The target is a putative pre-16S rRNA nuclease from bacteria.

Target sequence: MVALALDIGEVRIGIAASDRSGRVAAPVKVLPAAEVEAVSRSFRTILEDYEPDILVCGLPRTLAGEEGPQAARVRDVARRVAEQTGIPIAFTDERLSSAEAKRILRAEGLSERKMRGKVDMIAASLFLQSWLDARAERSGTADGRPCPSLHERTDRGERIP

Starting minibinder: SKEAERLFDLFMEMLGKIMAGTMSPKEFEEKMKRMRKFLKGPYGEFAEIIMKHLEKLFRKLRQ

Co-folded model of the target and the binder:
């Protein structure tokens, strides 16, 4: 199973992918948000190269731990991408470590545009890895049961693993 | 910053080799030693996060 993570921002979207076994996440690329939202050639090329079985989108939370307007935007963008590509979508909390990495790098004055893109890709990789690990623990090698259909869960709302 | 770039480059190099299965335990320890030097610098907390990530991945893929 190949998963592709999207760290959806207003200007840029960080992209990470799992290996073919769904065990390890790695950064892939950062694209302008508009190109991902429109499923332009740059994003289609990534989809063709990785052939993901699922898209994983991180949901930002407020300091109080709630979903706010930014999470609503993320959900809207993700829905449009899923409709255009036919790829099922799962949502996961943007893990504290990925959000913390972004805060630390911004606090240290990371101003170069190419470095901001690398931060976005790494953040996507971090929350994708957390999602893969949580999925593997639920499936369990001792039990071996597969996860429920994500399509059914997406139709009835988000699932946070 | 050149320190941030060096840290990112080292991370990406290690991750690529771990995923390709070409990272030996000796090379992993040597590269982790280089990464530890960042712990005292301005990116120390970030270095700690990615070092924990790399340790988990290396252990997982060797099993």
């Amino acid at each position: 199973m190949v998963a592709l993570a999207l760290d959806i921002g207003e200007v840029r979207i960080g992209i990470a992918a799992s290996d073919r076994s769904g065990r390890v996440a790695a950064p892939v690329k950062v694209l302008p948000a508009a190109e991902v939202e429109a499923v332009s050639r740059s994003f289609r090329t990534i989809l063709e190269d990785y052939e993901p079985d699922i898209l994983v989108c991180g949901l930002p939370r407020t300091l109080a731990g709630e979903e706010g307007p930014q999470a609503a935007r993320v959900r809207d963008v993700a829905r449009r991408v899923a409709e255009q590509t036919g790829i099922p979508i799962a949502f996961t909390d943007e893990r504290l470590s990925s959000a913390e990495a972004k805060r630390i790098l911004r606090a240290e004055g990371l101003s170069e545009r190419k470095m901001r893109g690398k931060v976005d890709m790494i953040a996507a990789s971090l929350f994708l890895q957390s999602w893969l690990d949580a999925r593997a623990e639920r499936s369990g090698t001792a039990d071996g049961r597969p996860c429920p259909s994500l399509h059914e869960r997406t139709d009835r709302g988000e699932r946070i693993p | 910053s050149k320190e941030a770039e060096r840290l990112f480059d080292l991370f990406m190099e290690m991750l690529g080799k771990i995923m390709a299965g070409t990272m030996s335990p000796k090379e992993f320890e040597e590269k982790m030693k280089r990464m530890r030097k960042f712990l005292k610098g301005p990116y120390g907390e970030f270095a700690e996060i990615i070092m924990k990530h790399l340790e988990k991945l290396f252990r997982k893929l060797r099993q």

All structures and outcomes here are computed, not measured.

## Round 1: Met12

We begin with phenylalanine in place of Met12, in the binder's first helix. The starting design has no reliable pose, so the methionine's contacts are unknown. For this variant, predicted binding strength grows greatly. Phe12 rests against target Pro27, Lys118, Met121 and Ile122, and its ring probably fits this largely nonpolar patch well. The variant becomes the baseline, the design that further mutations build on.

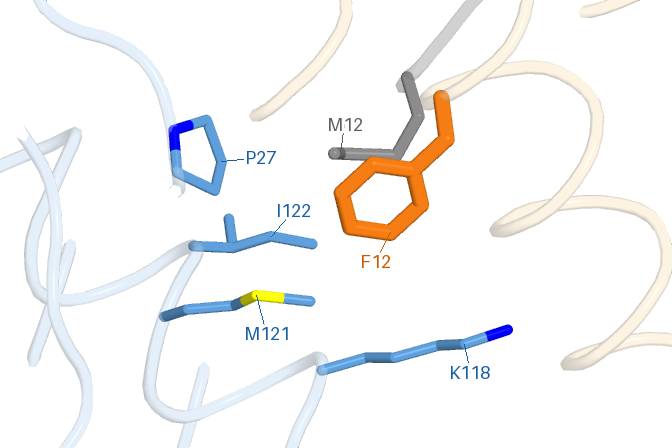
Phenylalanine (orange) in place of Met12 (gray), with target Pro27, Lys118, Met121 and Ile122 (blue). Only one of the repeated predictions is pictured each time, with dashes for its possible hydrogen bonds; some don't hold up in repeat predictions, and the text doesn't count them.

## Round 2: Leu61

Next comes lysine in place of Leu61, a third-helix residue lying against target Val24. With this mutation, the target is expected to find the binder a looser partner. Lys61 only grazes Val24, suggesting that a charged side chain covers this nonpolar spot poorly. Leu61 stays.

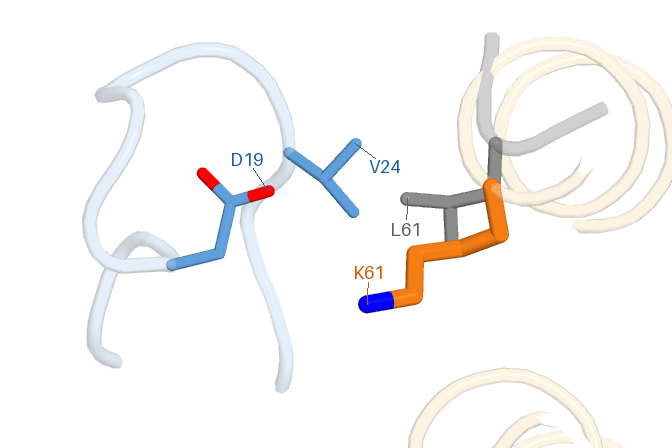
Lysine in place of Leu61, with target Asp19 and Val24.

## Round 3: Glu5 and Phe8

We put serine in place of Glu5 and asparagine in place of Phe8, both in the first helix. Glu5 touches target Met115 and lies near the like-charged Glu112; Phe8 contacts target Leu110, Met115, Lys118, Val119 and Ile122. The pair severely destabilizes the modelled complex and is dropped. No dependable pose remains. Losing the ring's hydrophobic packing is a plausible cause, though the two mutations cannot be separated.

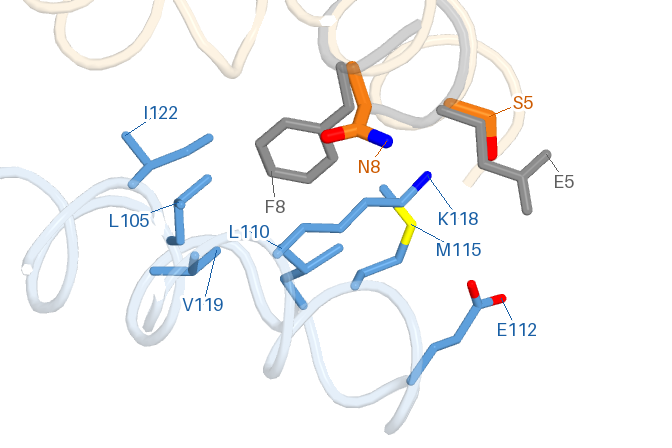
Serine in place of Glu5 and asparagine in place of Phe8, overlaid on the baseline pose, with target Glu112, Met115 and Ile122.

## Round 4: Glu45 and Leu57

The third helix receives lysine in place of Glu45 and valine in place of Leu57. Glu45 touches target Ile104 near the acidic Glu100, while Leu57 meets target Val24. This form is predicted to perform better than the baseline. Both new residues keep those packing partners, binder Glu5 gains a salt bridge to target Lys114, and binder Phe46 reaches target Ile122. Relief of charge repulsion may help, but so may the valine. Both mutations carry forward.

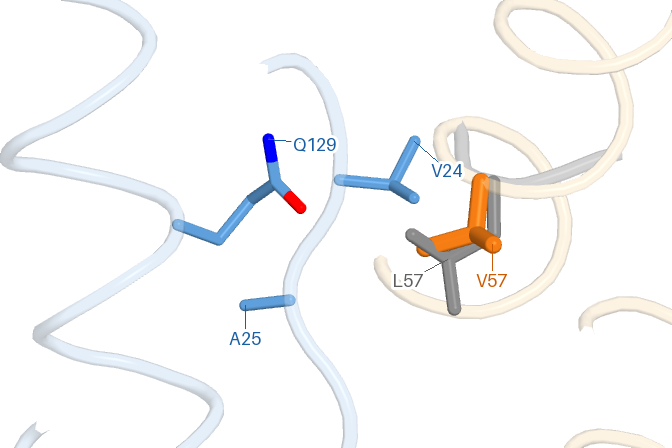
Valine in place of Leu57, with target Val24, Ala25 and Gln129.

## Round 5: Ile49

Consider leucine in place of Ile49, which contacts target Glu100, Ala101 and Leu126 from the third helix. This yields a binder predicted to grip less firmly. Leu49 meets target Ser97 and Ala101, and binder Phe8 loses target Ile122. Moving the side chain's branch point apparently draws it away from Leu126. Ile49 stays.

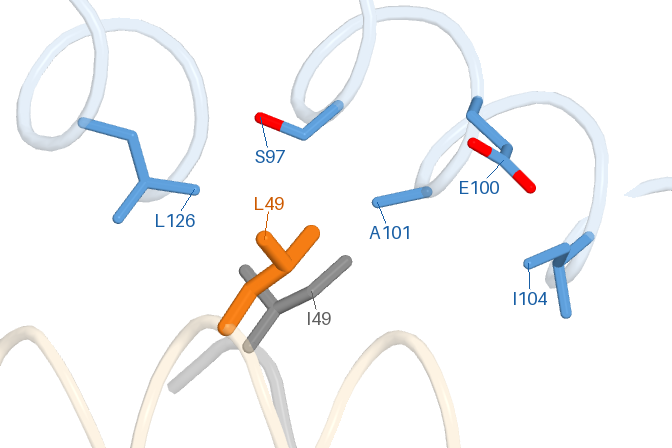
Leucine in place of Ile49, with target Ser97, Glu100, Ala101 and Leu126.

## Round 6: Phe12

Now take leucine in place of Phe12, whose ring touches target Pro27, Lys118, Met121 and Ile122. With leucine present, the binder's hold is expected to loosen sharply. Leu12 keeps only Pro27 and Met121, although binder Met19 gains target Asp19. Hydrophobicity alone seems insufficient here, and shape probably matters. The baseline stands.

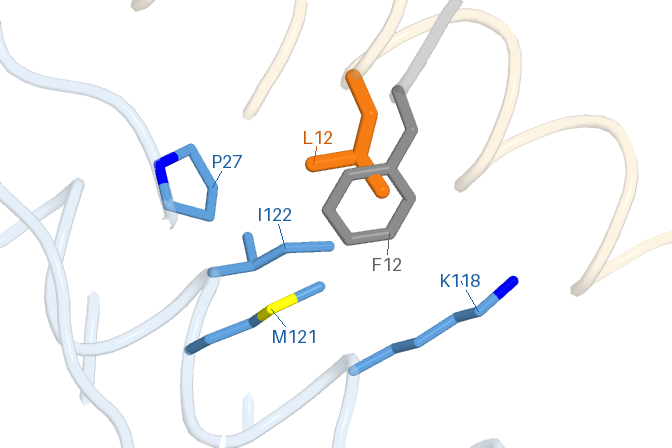
Leucine in place of Phe12, with target Pro27, Lys118, Met121 and Ile122.

## Round 7: Phe8 and Pro42

We try tryptophan in place of Phe8 and histidine in place of Pro42. Phe8 sits among target Leu105, Leu110, Met115, Lys118, Val119 and Ile122; Pro42, in a binder loop, touches target Glu108. Computed binding strength shrinks greatly. Trp8 loses both leucines, His42 only brushes Glu108, and binder Asp9 loses its salt bridge to target Lys118. The larger ring may fit poorly, though histidine could share responsibility. Neither is kept.

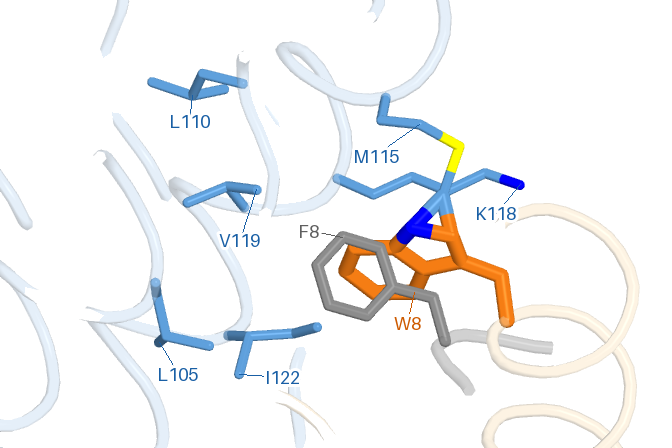
Tryptophan in place of Phe8, with target Leu105, Leu110, Met115 and Lys118.

## Round 8: Phe8 and Ile50

This round pairs leucine in place of Phe8 with leucine in place of Ile50. Phe8 occupies the pocket just described, while Ile50 scarcely reaches target Ile122. The target is predicted to find this binder an essentially unchanged partner. Leu8 retains only target Met115 and Lys118; Leu50 settles against Ile122, which binder Phe46 releases. Gains and losses may offset each other. The baseline stays.

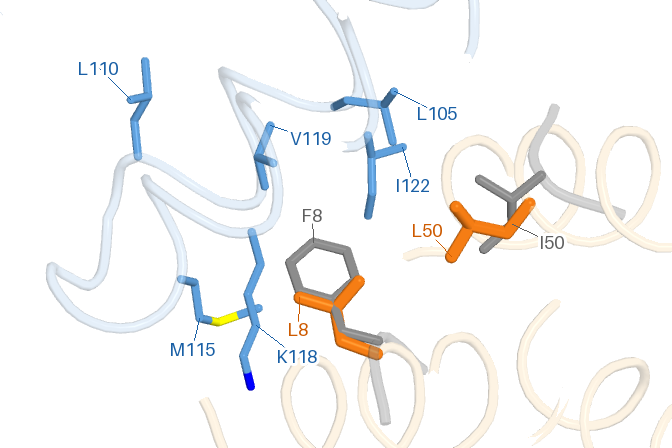
Leucines in place of Phe8 and Ile50, with target Met115, Lys118 and Ile122.

## Round 9: Phe12 and Phe46

We put valine in place of Phe12 and leucine in place of Phe46. Phe12 covers the target's Pro27 and Met121 patch, and Phe46 contacts target Ala101, Leu105 and Ile122. The modelled complex is strongly destabilized. Val12 hardly reaches Pro27; Leu46 keeps Leu105 and adds a backbone hydrogen bond with target Glu108. The smaller side chains probably leave gaps, and both are discarded.

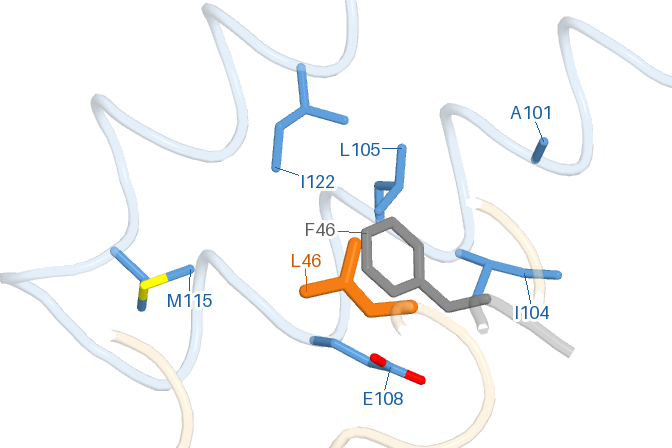
Leucine in place of Phe46, with target Ala101, Leu105, Glu108 and Ile122.

## Round 10: Phe8 and Phe11

Here leucine in place of Phe8 accompanies tyrosine in place of Phe11. Phe8 fills the pocket around target Met115, and Phe11 touches target Ile122. In the prediction, this form performs about on a par with the baseline. Tyr11 keeps Ile122, while Leu8 again holds only target Met115 and Lys118. The contacts do not explain why the lost packing costs so little. Neither mutation is adopted.

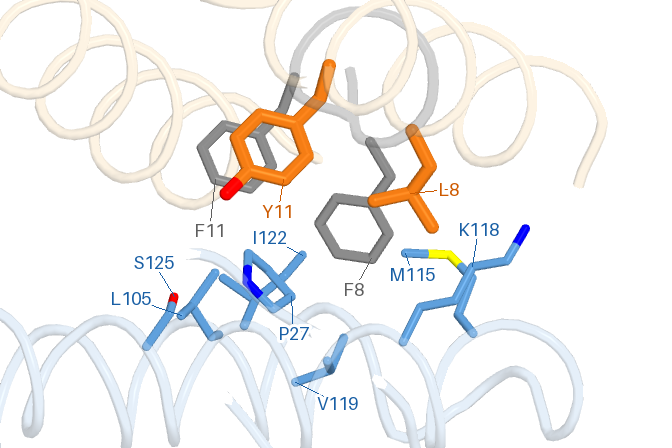
Leucine in place of Phe8 and tyrosine in place of Phe11, with target Met115, Lys118 and Ile122.

## Round 11: Gln63

At the binder's C-terminus goes tryptophan in place of Gln63, which just skims target Arg23. The resulting binder is expected to grip less firmly. Trp63 finds no lasting contact and may simply leave nonpolar surface exposed, though the contacts offer little explanation. Gln63 stays.

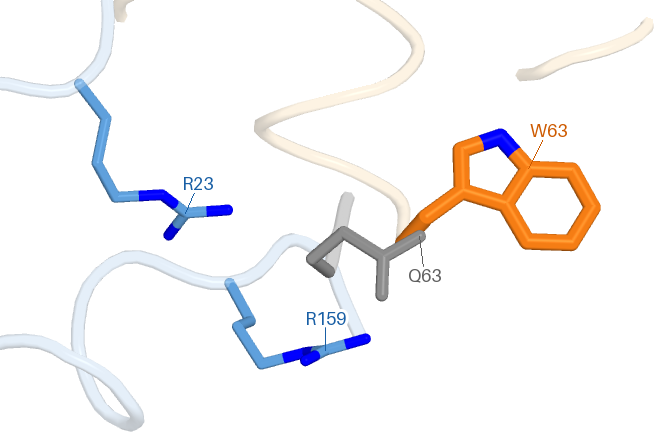
Tryptophan in place of Gln63, with target Arg23 and Arg159.

## Round 12: Val57

Next is tryptophan in place of Val57, which leans on target Val24. Once it is present, the predicted hold loosens greatly. Trp57 touches target Val24 and Ala25 and hydrogen-bonds to Gln129 and the Ala25 backbone. However, binder Glu5 and Asp9 lose their salt bridges, suggesting that the bulky ring shifts the whole binder. Val57 stays.

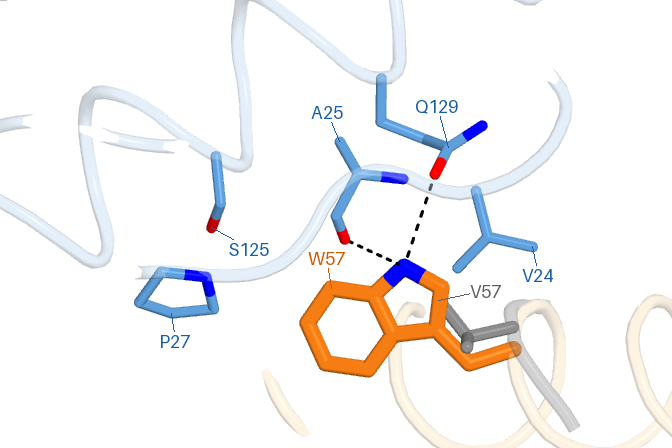
Tryptophan in place of Val57, with target Val24, Ala25 and Gln129.

## Round 13: Phe8

We test aspartate in place of Phe8, the residue nestled among target Leu105, Leu110, Met115, Lys118, Val119 and Ile122. Predicted binding strength shrinks steeply. Asp8 keeps only Lys118, forming a salt bridge with it. An ion pair apparently cannot replace nonpolar packing in this pocket. Phe8 stays.

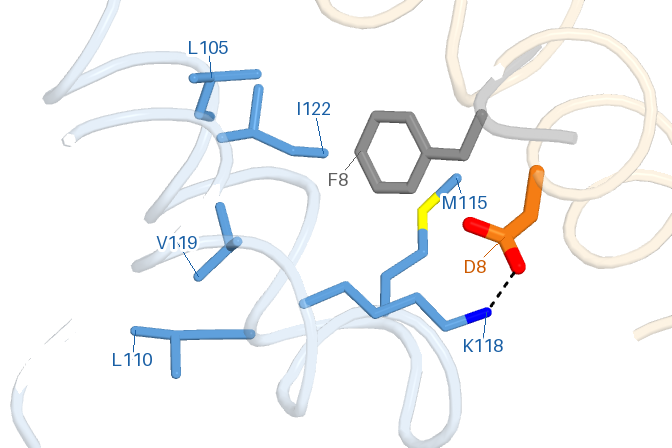
Aspartate in place of Phe8, with target Leu105, Met115, Lys118 and Ile122.

## Round 14: Lys45 and Ile49

We combine leucine in place of Lys45, which touches target Ile104, with valine in place of Ile49, which touches target Glu100, Ala101 and Leu126. The target is expected to find this binder a looser partner. Leu45 keeps Ile104 and adds packing and a backbone hydrogen bond with target Glu108, but Val49 retains only Leu126. Either the shorter side chain at 49 or the lost charge at 45 could be responsible. Neither is kept.

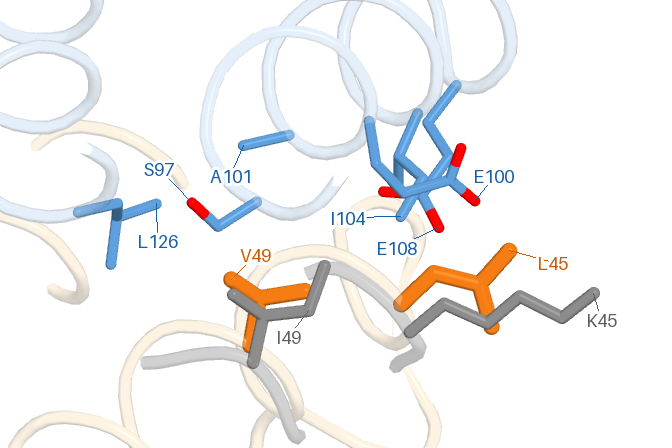
Leucine in place of Lys45 and valine in place of Ile49, with target Glu100, Ile104, Glu108 and Leu126.

## Round 15: Ile50 and His53

Now come valine in place of Ile50 and isoleucine in place of His53. Ile50 grazes target Ile122; His53 hydrogen-bonds to the target's Ala25 backbone and lies against its Leu126 and Gln129. The computed outcome is a far less stable complex. Val50 makes no consistent contact, and Ile53 keeps only Leu126. Isoleucine's side chain cannot hydrogen-bond, which likely contributes, though its effect is not isolated. The baseline stands.

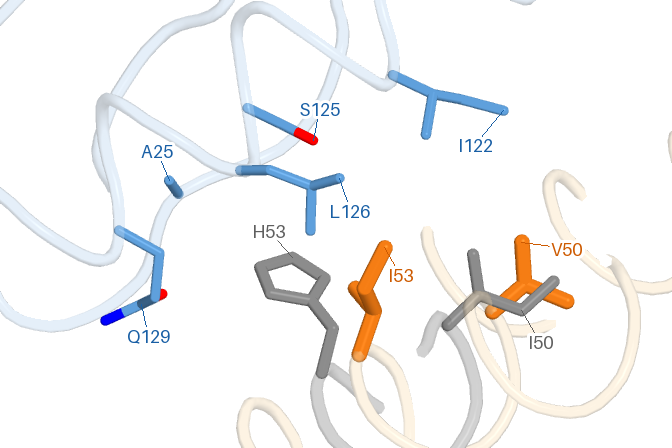
Valine in place of Ile50 and isoleucine in place of His53, with target Ala25, Ile122, Leu126 and Gln129.

## Round 16: Phe12 and Leu15

We put isoleucine in place of Phe12 and methionine in place of Leu15. Phe12 contacts target Pro27, Lys118, Met121 and Ile122, and Leu15 contacts target Ala26 and Pro27. This form is predicted to perform better than the baseline. Ile12 keeps Lys118 and Met121, and Met15 keeps both partners. Binder Glu5 gains a salt bridge to Lys118, while binder Phe11 and Met19 reach target Pro27 and Asp19, respectively. Neighbours may thus compensate for the missing ring, but neither mutation can be credited alone. Both carry forward.

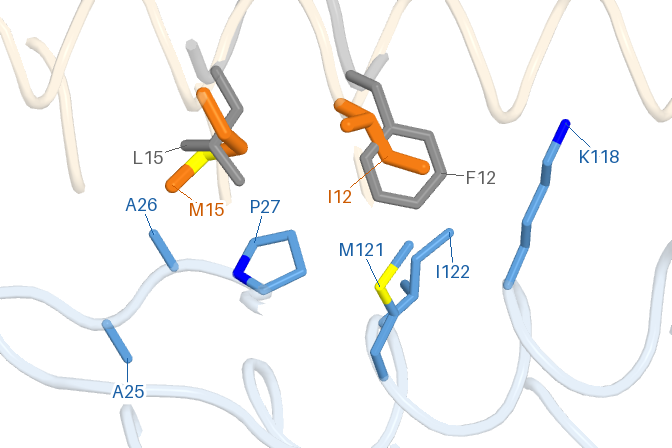
Isoleucine in place of Phe12 and methionine in place of Leu15, with target Ala26, Pro27, Lys118 and Met121.

## Round 17: Lys60

Consider tryptophan in place of Lys60, which touches target Val24, forms a salt bridge with Asp133 and makes a backbone hydrogen bond with Arg23. This yields a binder modelled to grip far less firmly. Trp60 lies against target Arg23 and Val24 and hydrogen-bonds to Asp19 and Ser21. The salt bridge disappears, and binder Ile49 leaves target Glu100 and Ala101, losses that probably outweigh the gains. Lys60 stays.

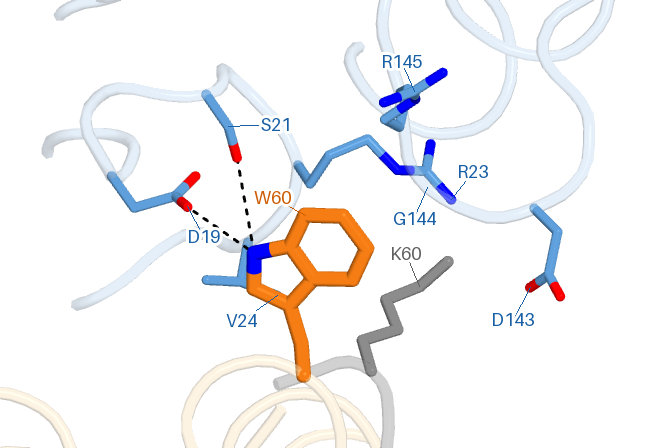
Tryptophan in place of Lys60, with target Asp19, Ser21, Arg23 and Val24.

## What the predictions favor

The best design comes from round 16 and differs from the start by Ile12, Met15, Lys45 and Val57.

Final sequence: SKEAERLFDLFIEMMGKIMAGTMSPKEFEEKMKRMRKFLKGPYGKFAEIIMKHLEKVFRKLRQ

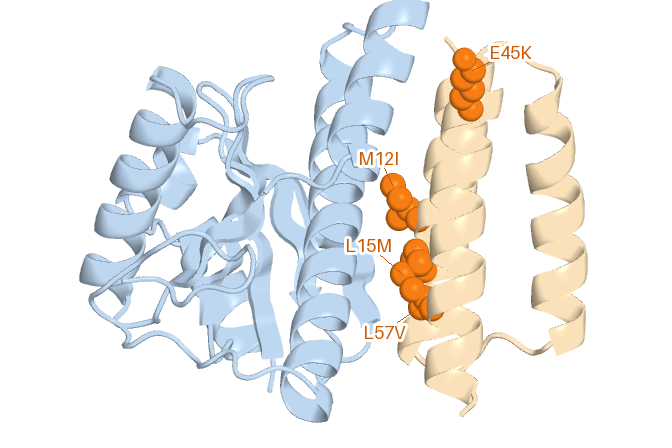
The final complex, with the target pale blue, the binder pale orange and side chains that differ from the start as orange spheres.

On the binder's first helix, the predictions favor a nonpolar residue at 8 for the pocket around target Met115: phenylalanine, or leucine in the pairings tried. Position 12 needs a well-fitting hydrophobic side chain, either phenylalanine or isoleucine accompanied by Met15. Binder Glu5 and Asp9 complement target Lys118.

On the third helix, the favored set includes Lys45 near target Glu100, Phe46 and Ile49 for packing, His53 for its hydrogen bond to the target backbone, and Lys60 opposite target Asp133. Binder Val57 and Leu61 give target Val24 aliphatic cover.

The predictions disfavor charge at 8 or 61, leucine at 12 or 49, and every tryptophan variant tried. New local contacts are best weighed against what is lost across the rest of the interface.